Design review of a minibinder against a bacterial endonuclease/exonuclease/phosphatase family protein

The target was a bacterial protein of the endonuclease/exonuclease/phosphatase family, or possibly one domain of it.

Target sequence: MSHERFTTSREVYHRIRWDERFDPREFIIGYDTHDEVMAEMPFTAFVPDGEIPWHRVWYFKRRQQVVWDRRERLDLLAPPQHASP

Starting minibinder, 93 residues: SARRRAEAIARRLRSEEEKMLAELRSEALKRELRRLFEEAYRRLEEAARRGGGVEELERIVIRLFVQLMIRIDEAGVEYPPEYMRKFPGELAQ

Computed backbone of the complex, before any changes:
């Protein structure tokens, strides 16, 4: 049984927004459009709780590398929990 | 020791809690934020009992601050986040 749940897109957004170790200008948000086509926008253009609901945010990229992905359950921004090679 | 690290973090969080709450006007928001801090203290104590490492303590603090920012954002309160932005980084060092 896992004691850690996967980070939500809303949590990732707020982490990037306030944590000084991240530069928001380096991030891209990928989201699902109504036509099942993924679109991207700069992190700085995203409006929290706005037109795009959180469940339609599918990934975040930093410098063109995917660092959070809902489908793959990837989270490279979290500190290691039980990290072991 | 893990206990000493968790206690130092908790003391630092209590200081930050005081500063944050003093700048807020909504008692309902203050109560909610206090609840979040209390949960973090409980998690820090549990981690200390297990001999938790720096990474576990950092996850607890990061989760706390992310939740604080979500609640502050929901309340429509402009809050100077600069000291909050630095605190998780200081723990990582």
């Amino acid at each position: 049984m896992s004691h850690e749940r996967f980070t939500t897109s809303r949590e990732v957004y707020h982490r990037i927004r306030w944590d000084e170790r991240f530069d928001p200008r380096e991030f891209i948000i990928g989201y699902d459009t109504h036509d099942e086509v993924m679109a991207e926008m700069p992190f700085t253009a995203f409006v929290p709780d706005g037109e795009i609901p959180w469940h339609r945010v599918w990934y975040f990229k930093r410098r063109q590398q995917v660092v959070w992905d809902r489908r793959e359950r990837l989270d490279l921004l979290a500190p290691p929990q039980h990290a072991s090679p | 020791s893990a206990r000493r690290r968790a206690e130092a973090i908790a003391r630092r969080l209590r200081s930050e809690e005081e500063k944050m709450l003093a700048e807020l006007r909504s008692e309902a928001l203050k109560r909610e934020l206090r609840r979040l801090f209390e949960e973090a203290y409980r998690r820090l104590e549990e981690a200390a009992r297990r001999g938790g490492g720096v990474e576990e303590l950092e996850r607890i603090v990061i989760r706390l601050f992310v939740q604080l920012m979500i609640r502050i954002d929901e309340a429509g309160v402009e809050y100077p986040p600069e000291y909050m932005r630095k605190f998780p980084g200081e723990l990582a060092q």

The site centred on a helical stretch of the target that presented Arg10, Glu11, His14, Arg15, Arg17 and Trp18, flanked by loops carrying Asp19 to Arg21, Asp49 and Pro79 to Gln81. In the starting binder, helix 3 laid Ile62, Phe65, Val66, Met69 and Ile70 along this surface, while its Glu58, Asp73 and Glu74 formed salt bridges with target arginines. Helix 4 brought Arg85, Lys86 and Pro88 to the area around target Trp18 and Glu20. All structures and binding effects here were computed, and confirming them would take experiments.

Round 1 applied Gln67His + Asp73Ser + Lys86Arg + Gly89Ser, and the variant far outperformed the starting design in silico. On helix 3, His67 kept the hydrogen bond to target Glu11 and added packing against it. Ser73 gave up a salt bridge with target Arg17 and most of the contact with His14, but removed a negative charge from beside target Asp49. On helix 4, Arg86 lay against target Glu20 as the lysine had. Where Gly89 had only grazed target Arg21, Ser89 rested against it and hydrogen-bonded to Glu20. Binder Glu74 lost its packing on target Arg10. The new contacts and reduced repulsion may have outweighed the losses, but no substitution could be credited alone. All four were carried forward in the incumbent, the best design so far.

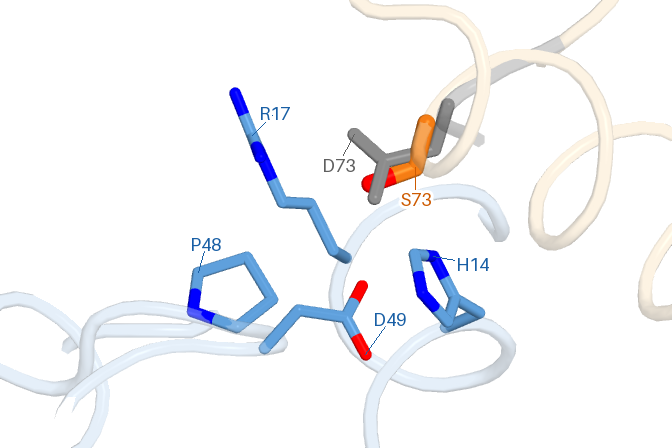
Asp73Ser with target His14, Arg17, Pro48 and Asp49, showing the old side chain in gray, the new one in orange and target residues in blue. In every panel, a dashed line is a polar contact in that particular model; a bond that most other predictions lack is treated as absent in the text.

Round 2 tried Ile62Ser + Glu74Met + Pro88Ile + Ser89Ala, and predicted binding was far weaker than the incumbent's. The variant could not be placed reliably, leaving only the old contacts as a guide. Binder Ile62 had touched target Arg15 and Pro79, and Pro88 had touched Trp18 and Asp19. Methionine and alanine could not reproduce the salt bridge to target Arg10 or the hydrogen bond to Glu20, so any of the four might have contributed.

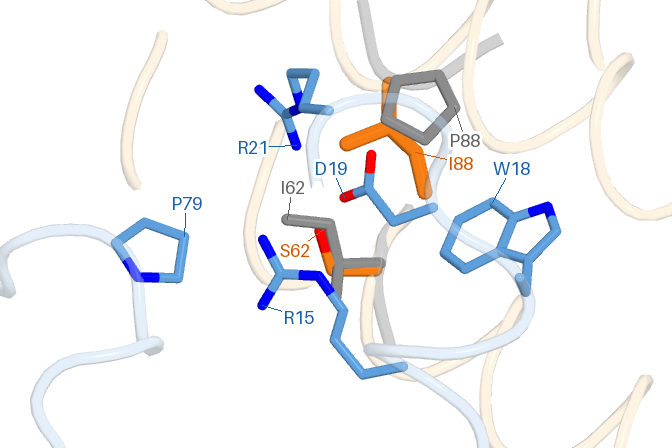
Ile62Ser and Pro88Ile laid onto the earlier pose, with target Arg15, Trp18, Asp19 and Pro79.

In round 3, Ile62Asp + Arg63Gln + Val66Lys + Ser89Trp was predicted to impair binding severely, and no dependable complex emerged. Binder Val66 had nestled among target Glu11, Arg15 and Trp18, and Arg63 had paired with Glu11. Burying charges at positions 62 and 66 was plausibly costly, though that effect was inseparable from the lost ion pair and the bulk at 89.

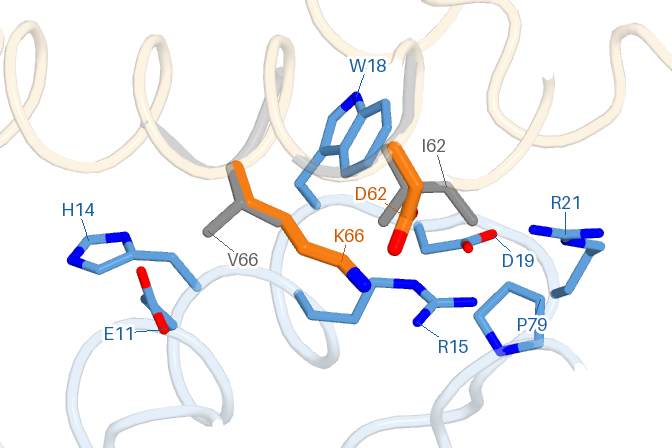
Val66Lys and Ile62Asp laid onto the earlier pose, with target Glu11, Arg15, Trp18 and Pro79.

Round 4 combined Glu56Asp + His67Thr + Ile70Thr + Arg85Ile and underperformed by a wide margin in silico. Its binding mode was uncertain. Binder Glu56 had made no lasting contact, but His67 had engaged target Glu11, Ile70 had lain against Arg10, Glu11 and His14, and Arg85 had leaned on Trp18. Those three interface substitutions were the likelier causes.

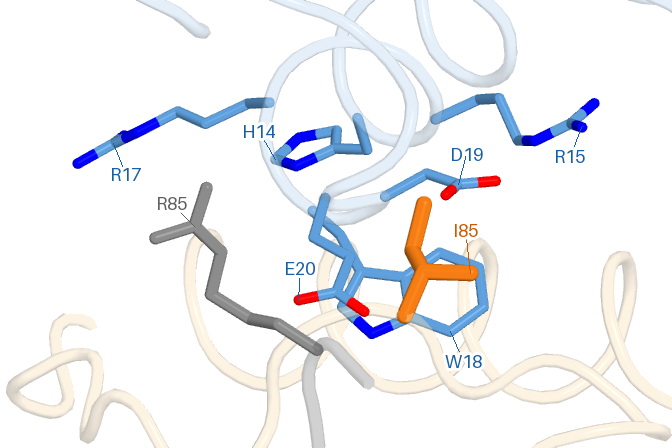
Arg85Ile laid onto the earlier pose, with target Arg17, Trp18, Asp19 and Glu20.

Arg50Ile + Ile70Ser + Arg85Thr + Ser89Gln, in round 5, was predicted to be strongly deleterious, again without a trustworthy placement. Binder Arg50, on helix 2, had no regular partner on the target. As in round 4, smaller residues replaced both Ile70 and Arg85, which suggested lost packing without showing which position mattered.

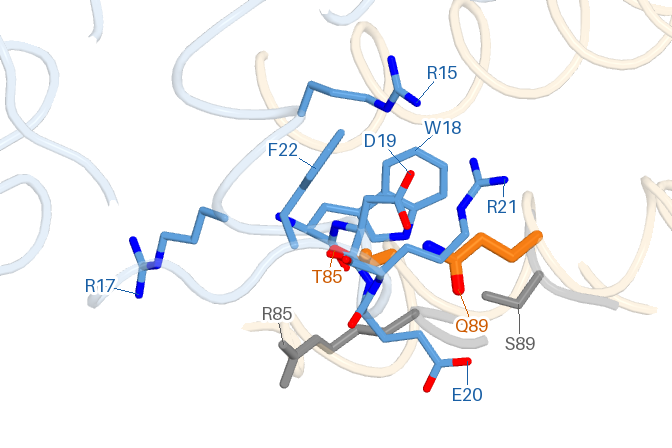
Arg85Thr and Ser89Gln laid onto the earlier pose, with target Trp18, Glu20 and Arg21.

Round 6 tested Pro88Leu alone, and predicted binding was much weaker. The proline on helix 4 had contacted target Trp18 and Asp19, whereas leucine reached only Trp18. Binder Ile62 lost target Pro79, and binder Met84 exchanged its backbone hydrogen bond to Trp18 for packing. Proline's compact ring and restricted backbone may have set a local geometry that leucine could not hold.

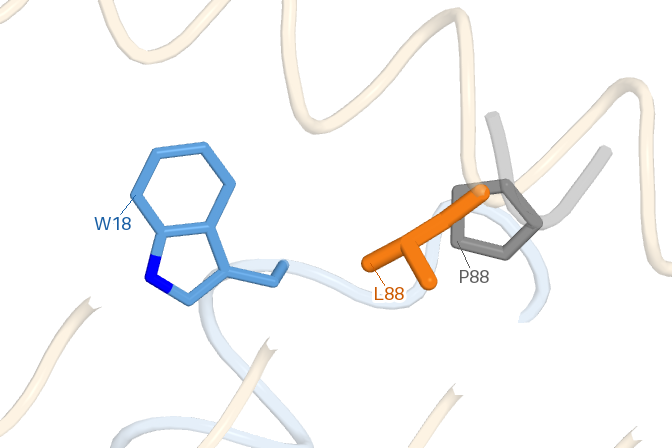
Pro88Leu beside target Trp18, with the old binder laid onto the new pose.

In round 7, Ile62Thr underperformed the incumbent in silico. Threonine kept the contact with target Arg15 and touched Trp18 in place of Pro79. It shares isoleucine's branching but is shorter and carries a hydroxyl, so it probably offered too little nonpolar surface at this point on helix 3.

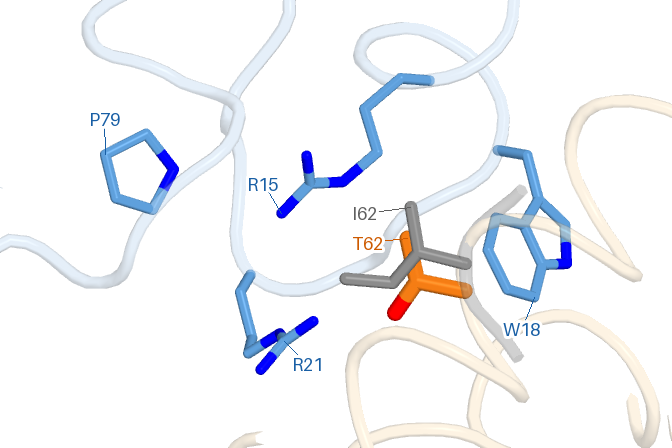
Ile62Thr with target Arg15, Trp18, Arg21 and Pro79.

Round 8 introduced Val66Tyr + Ile70Leu + Tyr79Phe + Ser89Asn, which was predicted to impair binding greatly. The complex could not be modelled with confidence. Tyrosine may have been too large for the space Val66 occupied against the target helix, and leucine changed the shape at 70. Effects from binder Tyr79, a loop residue that had touched target Arg17, or from position 89 could not be excluded.

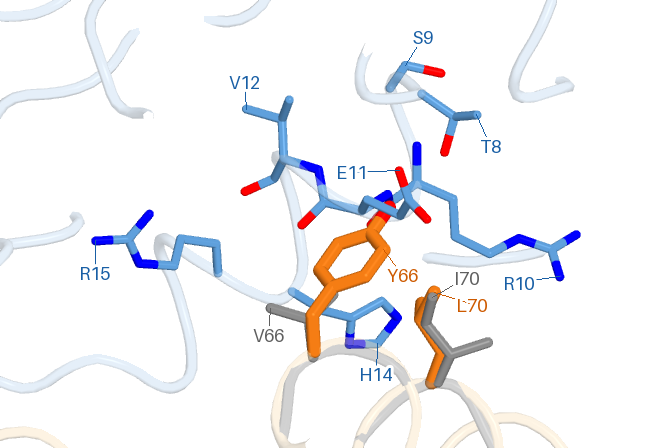
Val66Tyr and Ile70Leu laid onto the earlier pose, with target Arg10, Glu11, His14 and Arg15.

Ala28Arg, in round 9, was predicted to be neutral. Neither side chain at this helix 2 position made a persistent contact with the target, which fitted the outcome. The substitution was not kept.

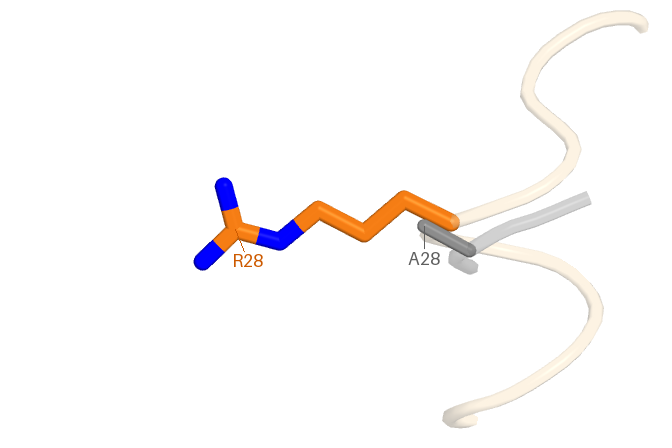
Ala28Arg, with no target residue near enough to draw.

Round 10 made Phe65Asp, and predicted binding became far weaker. The phenylalanine on helix 3 had rested against target Trp18. The variant adopted a different pose, in which Asp65 formed a salt bridge with the target's Arg62, outside the original site. Replacing an aromatic ring with a small charged group apparently removed support that the original arrangement needed.

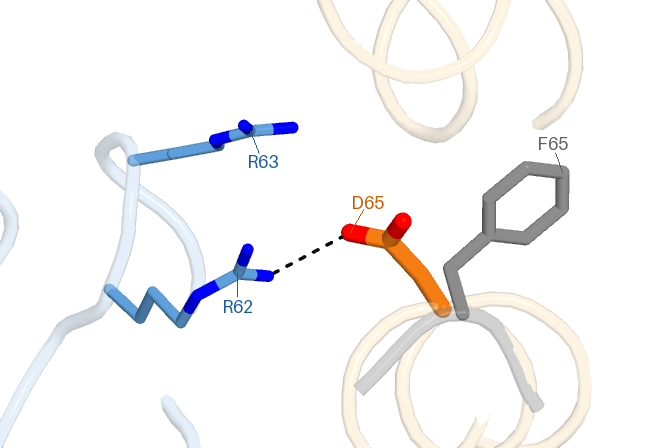
Phe65Asp with target Arg62 and Arg63, the old binder laid onto the new pose.

In round 11, Ile70Ser on its own heavily underperformed in silico and left the binder without a reliable position. Isoleucine had filled the space among target Arg10, Glu11 and His14, whose side chains offer carbon surface despite their polarity. Serine was presumably too small and polar to cover it. This substitution could have sufficed for the round 5 result, although that did not clear the others made with it.

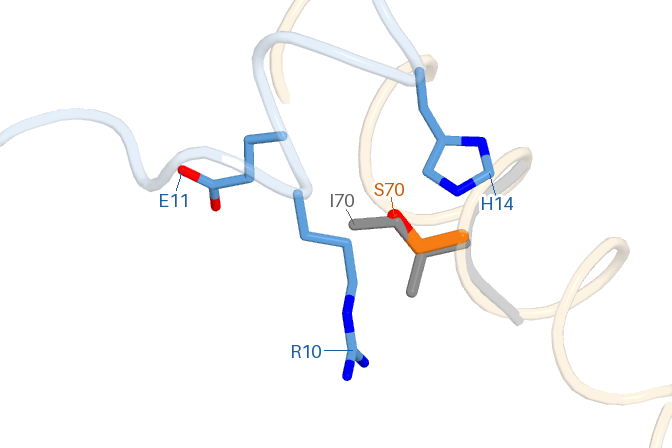
Ile70Ser laid onto the earlier pose, with target Arg10, Glu11 and His14.

Round 12 tested Met84Ser, which was predicted to improve binding. Both residues at this helix 4 position hydrogen-bonded to target Trp18 through the binder backbone, so their contacts did not explain the gain. A small polar side chain may have let the helix settle more comfortably. The variant became the incumbent, adding Ser84 to the round 1 substitutions.

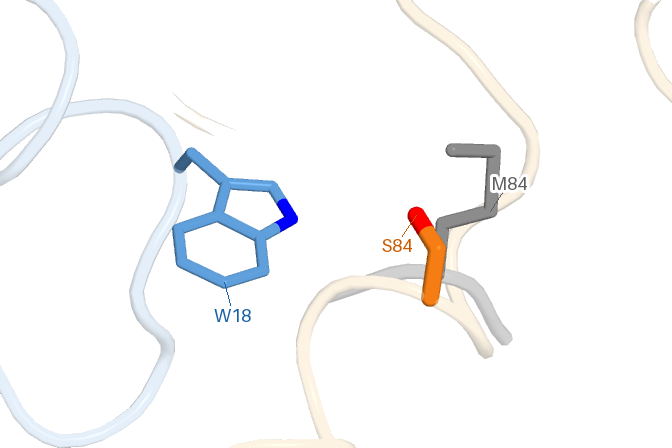
Met84Ser beside target Trp18.

With Ile62Ser + Val66Asp + Ser84Met + Pro88Ile in round 13, predicted binding was far weaker than that of the new incumbent, and no convincing pose was found. In that incumbent, Ile62 contacted target Arg15 and Trp18, Val66 contacted Glu11 and Arg15, and Pro88 contacted Trp18, Asp19 and Arg21. The variant altered all three and reversed round 12. Asp66 might also have been repelled by target Glu11.

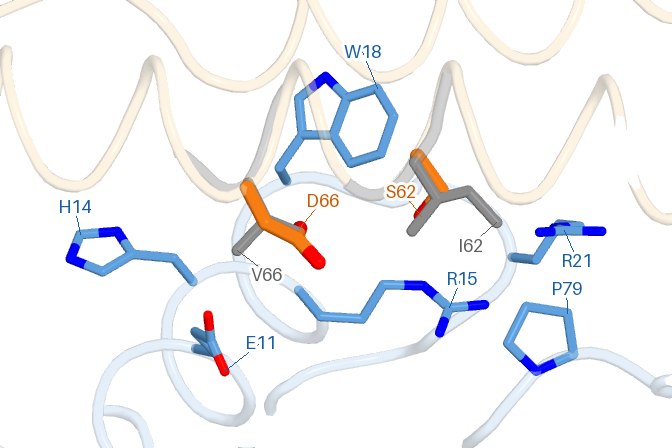
Val66Asp and Ile62Ser laid onto the earlier pose, with target Glu11, Arg15 and Trp18.

Round 14 isolated Pro88Ile, which was predicted to be deleterious. Isoleucine held on to target Trp18 but lost Asp19 and Arg21. Hydrogen bonds from binder Arg59 to the target Pro80 backbone, and between the backbones of binder Arg85 and target Glu20, also disappeared. As with leucine, a larger hydrophobic residue seemed unable to stand in for proline's shape.

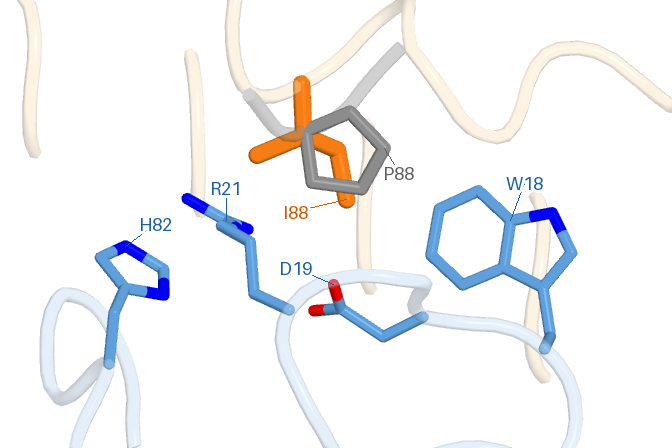
Pro88Ile with target Trp18, Asp19, Arg21 and His82.

Round 15 repeated Ile62Thr, now alongside Ser84, and it underperformed sharply in silico. Threonine retained target Arg15 but lost Trp18, and binder Pro88 lost its contact with target Asp19. The details differed from round 7, yet both results pointed to a need for a larger, fully nonpolar side chain at 62.

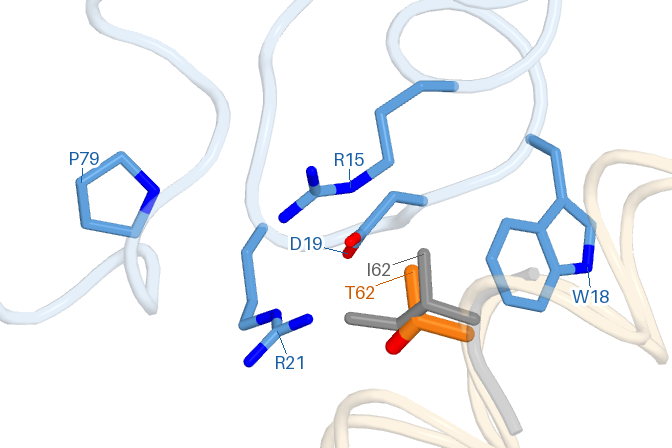
Ile62Thr with target Arg15, Trp18, Asp19, Arg21 and Pro79.

Leu64Tyr, in round 16, was predicted to impair binding severely. Neither residue at this helix 3 position steadily touched the target, but helix 4 lost contacts: Arg85 its backbone hydrogen bond with target Glu20, Arg86 its packing on Glu20, and Pro88 its packing on Trp18. The bulkier ring may have disturbed the binder's internal packing and shifted that helix.

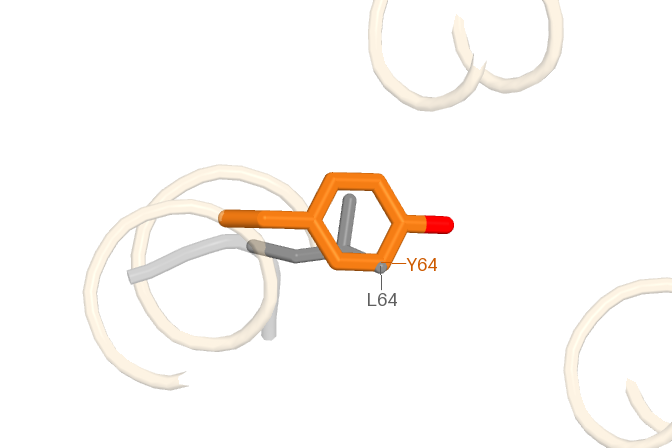
Leu64Tyr, with no target residue close enough to be shown.

Round 17 tried Ala10Met, and predicted binding was essentially unchanged. This helix 1 position had no sustained target contact before or after. The hydrogen bond from binder Arg59 to the target Pro80 backbone was lost, suggesting that it contributed little. The substitution was not carried forward.

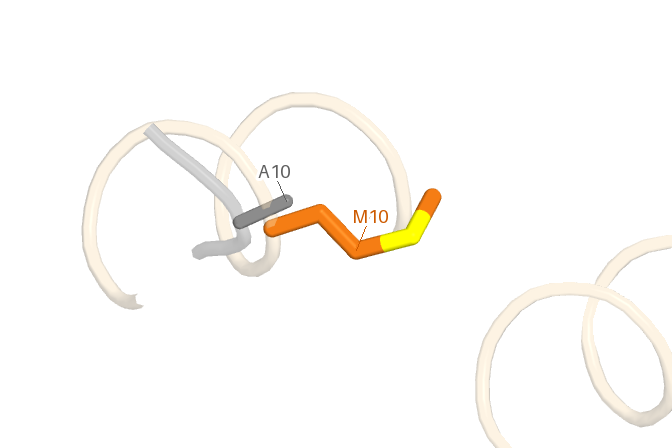
Ala10Met, with no target residue within drawing range.

The best design overall was the round 12 variant, Gln67His + Asp73Ser + Met84Ser + Lys86Arg + Gly89Ser. It far outperformed the starting design in silico, and its interface was predicted with confidence.

Final sequence: SARRRAEAIARRLRSEEEKMLAELRSEALKRELRRLFEEAYRRLEEAARRGGGVEELERIVIRLFVHLMIRISEAGVEYPPEYSRRFPSELAQ

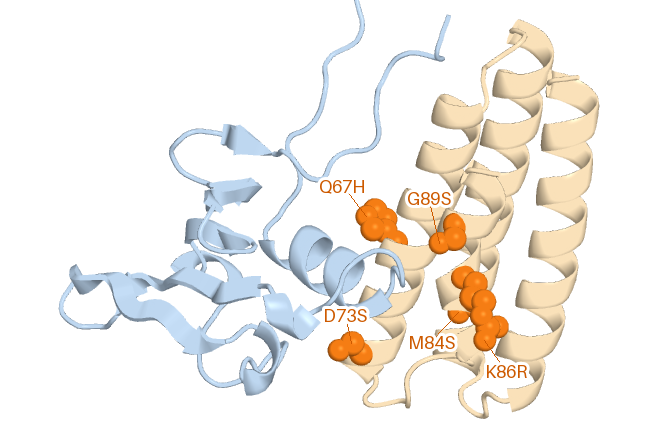
The whole final complex, with the target in pale blue, the binder in pale orange and side chains that differ from the start as orange spheres.

The predictions favored a hydrophobic face on binder helix 3, despite the site's many charges. Single substitutions gave the firmest support to Ile62 against target Arg15 and Trp18, aromatic Phe65 against Trp18, and Ile70 against Arg10, Glu11 and His14. Compact Val66 also appeared to suit its place, though it was changed only in combinations, and Met69, against target His14 and Trp18, was never varied. On helix 4, the predictions preferred proline at 88 and serine over methionine at 84, with Arg85 lying across target Trp18 and Glu20.

Around that core, the favored design placed polar partners: binder Glu58 and Glu74 for target Arg21 and Arg10, His67 for target Glu11, and Arg86 and Ser89 for target Glu20, with an uncharged serine at 73. Their individual contributions remained unresolved. What the predictions argued for avoiding was small polar or charged residues at binder positions 62, 65 and 70, leucine or isoleucine in place of Pro88, and a bulky tyrosine at 64, even though that position made no steady contact with the target.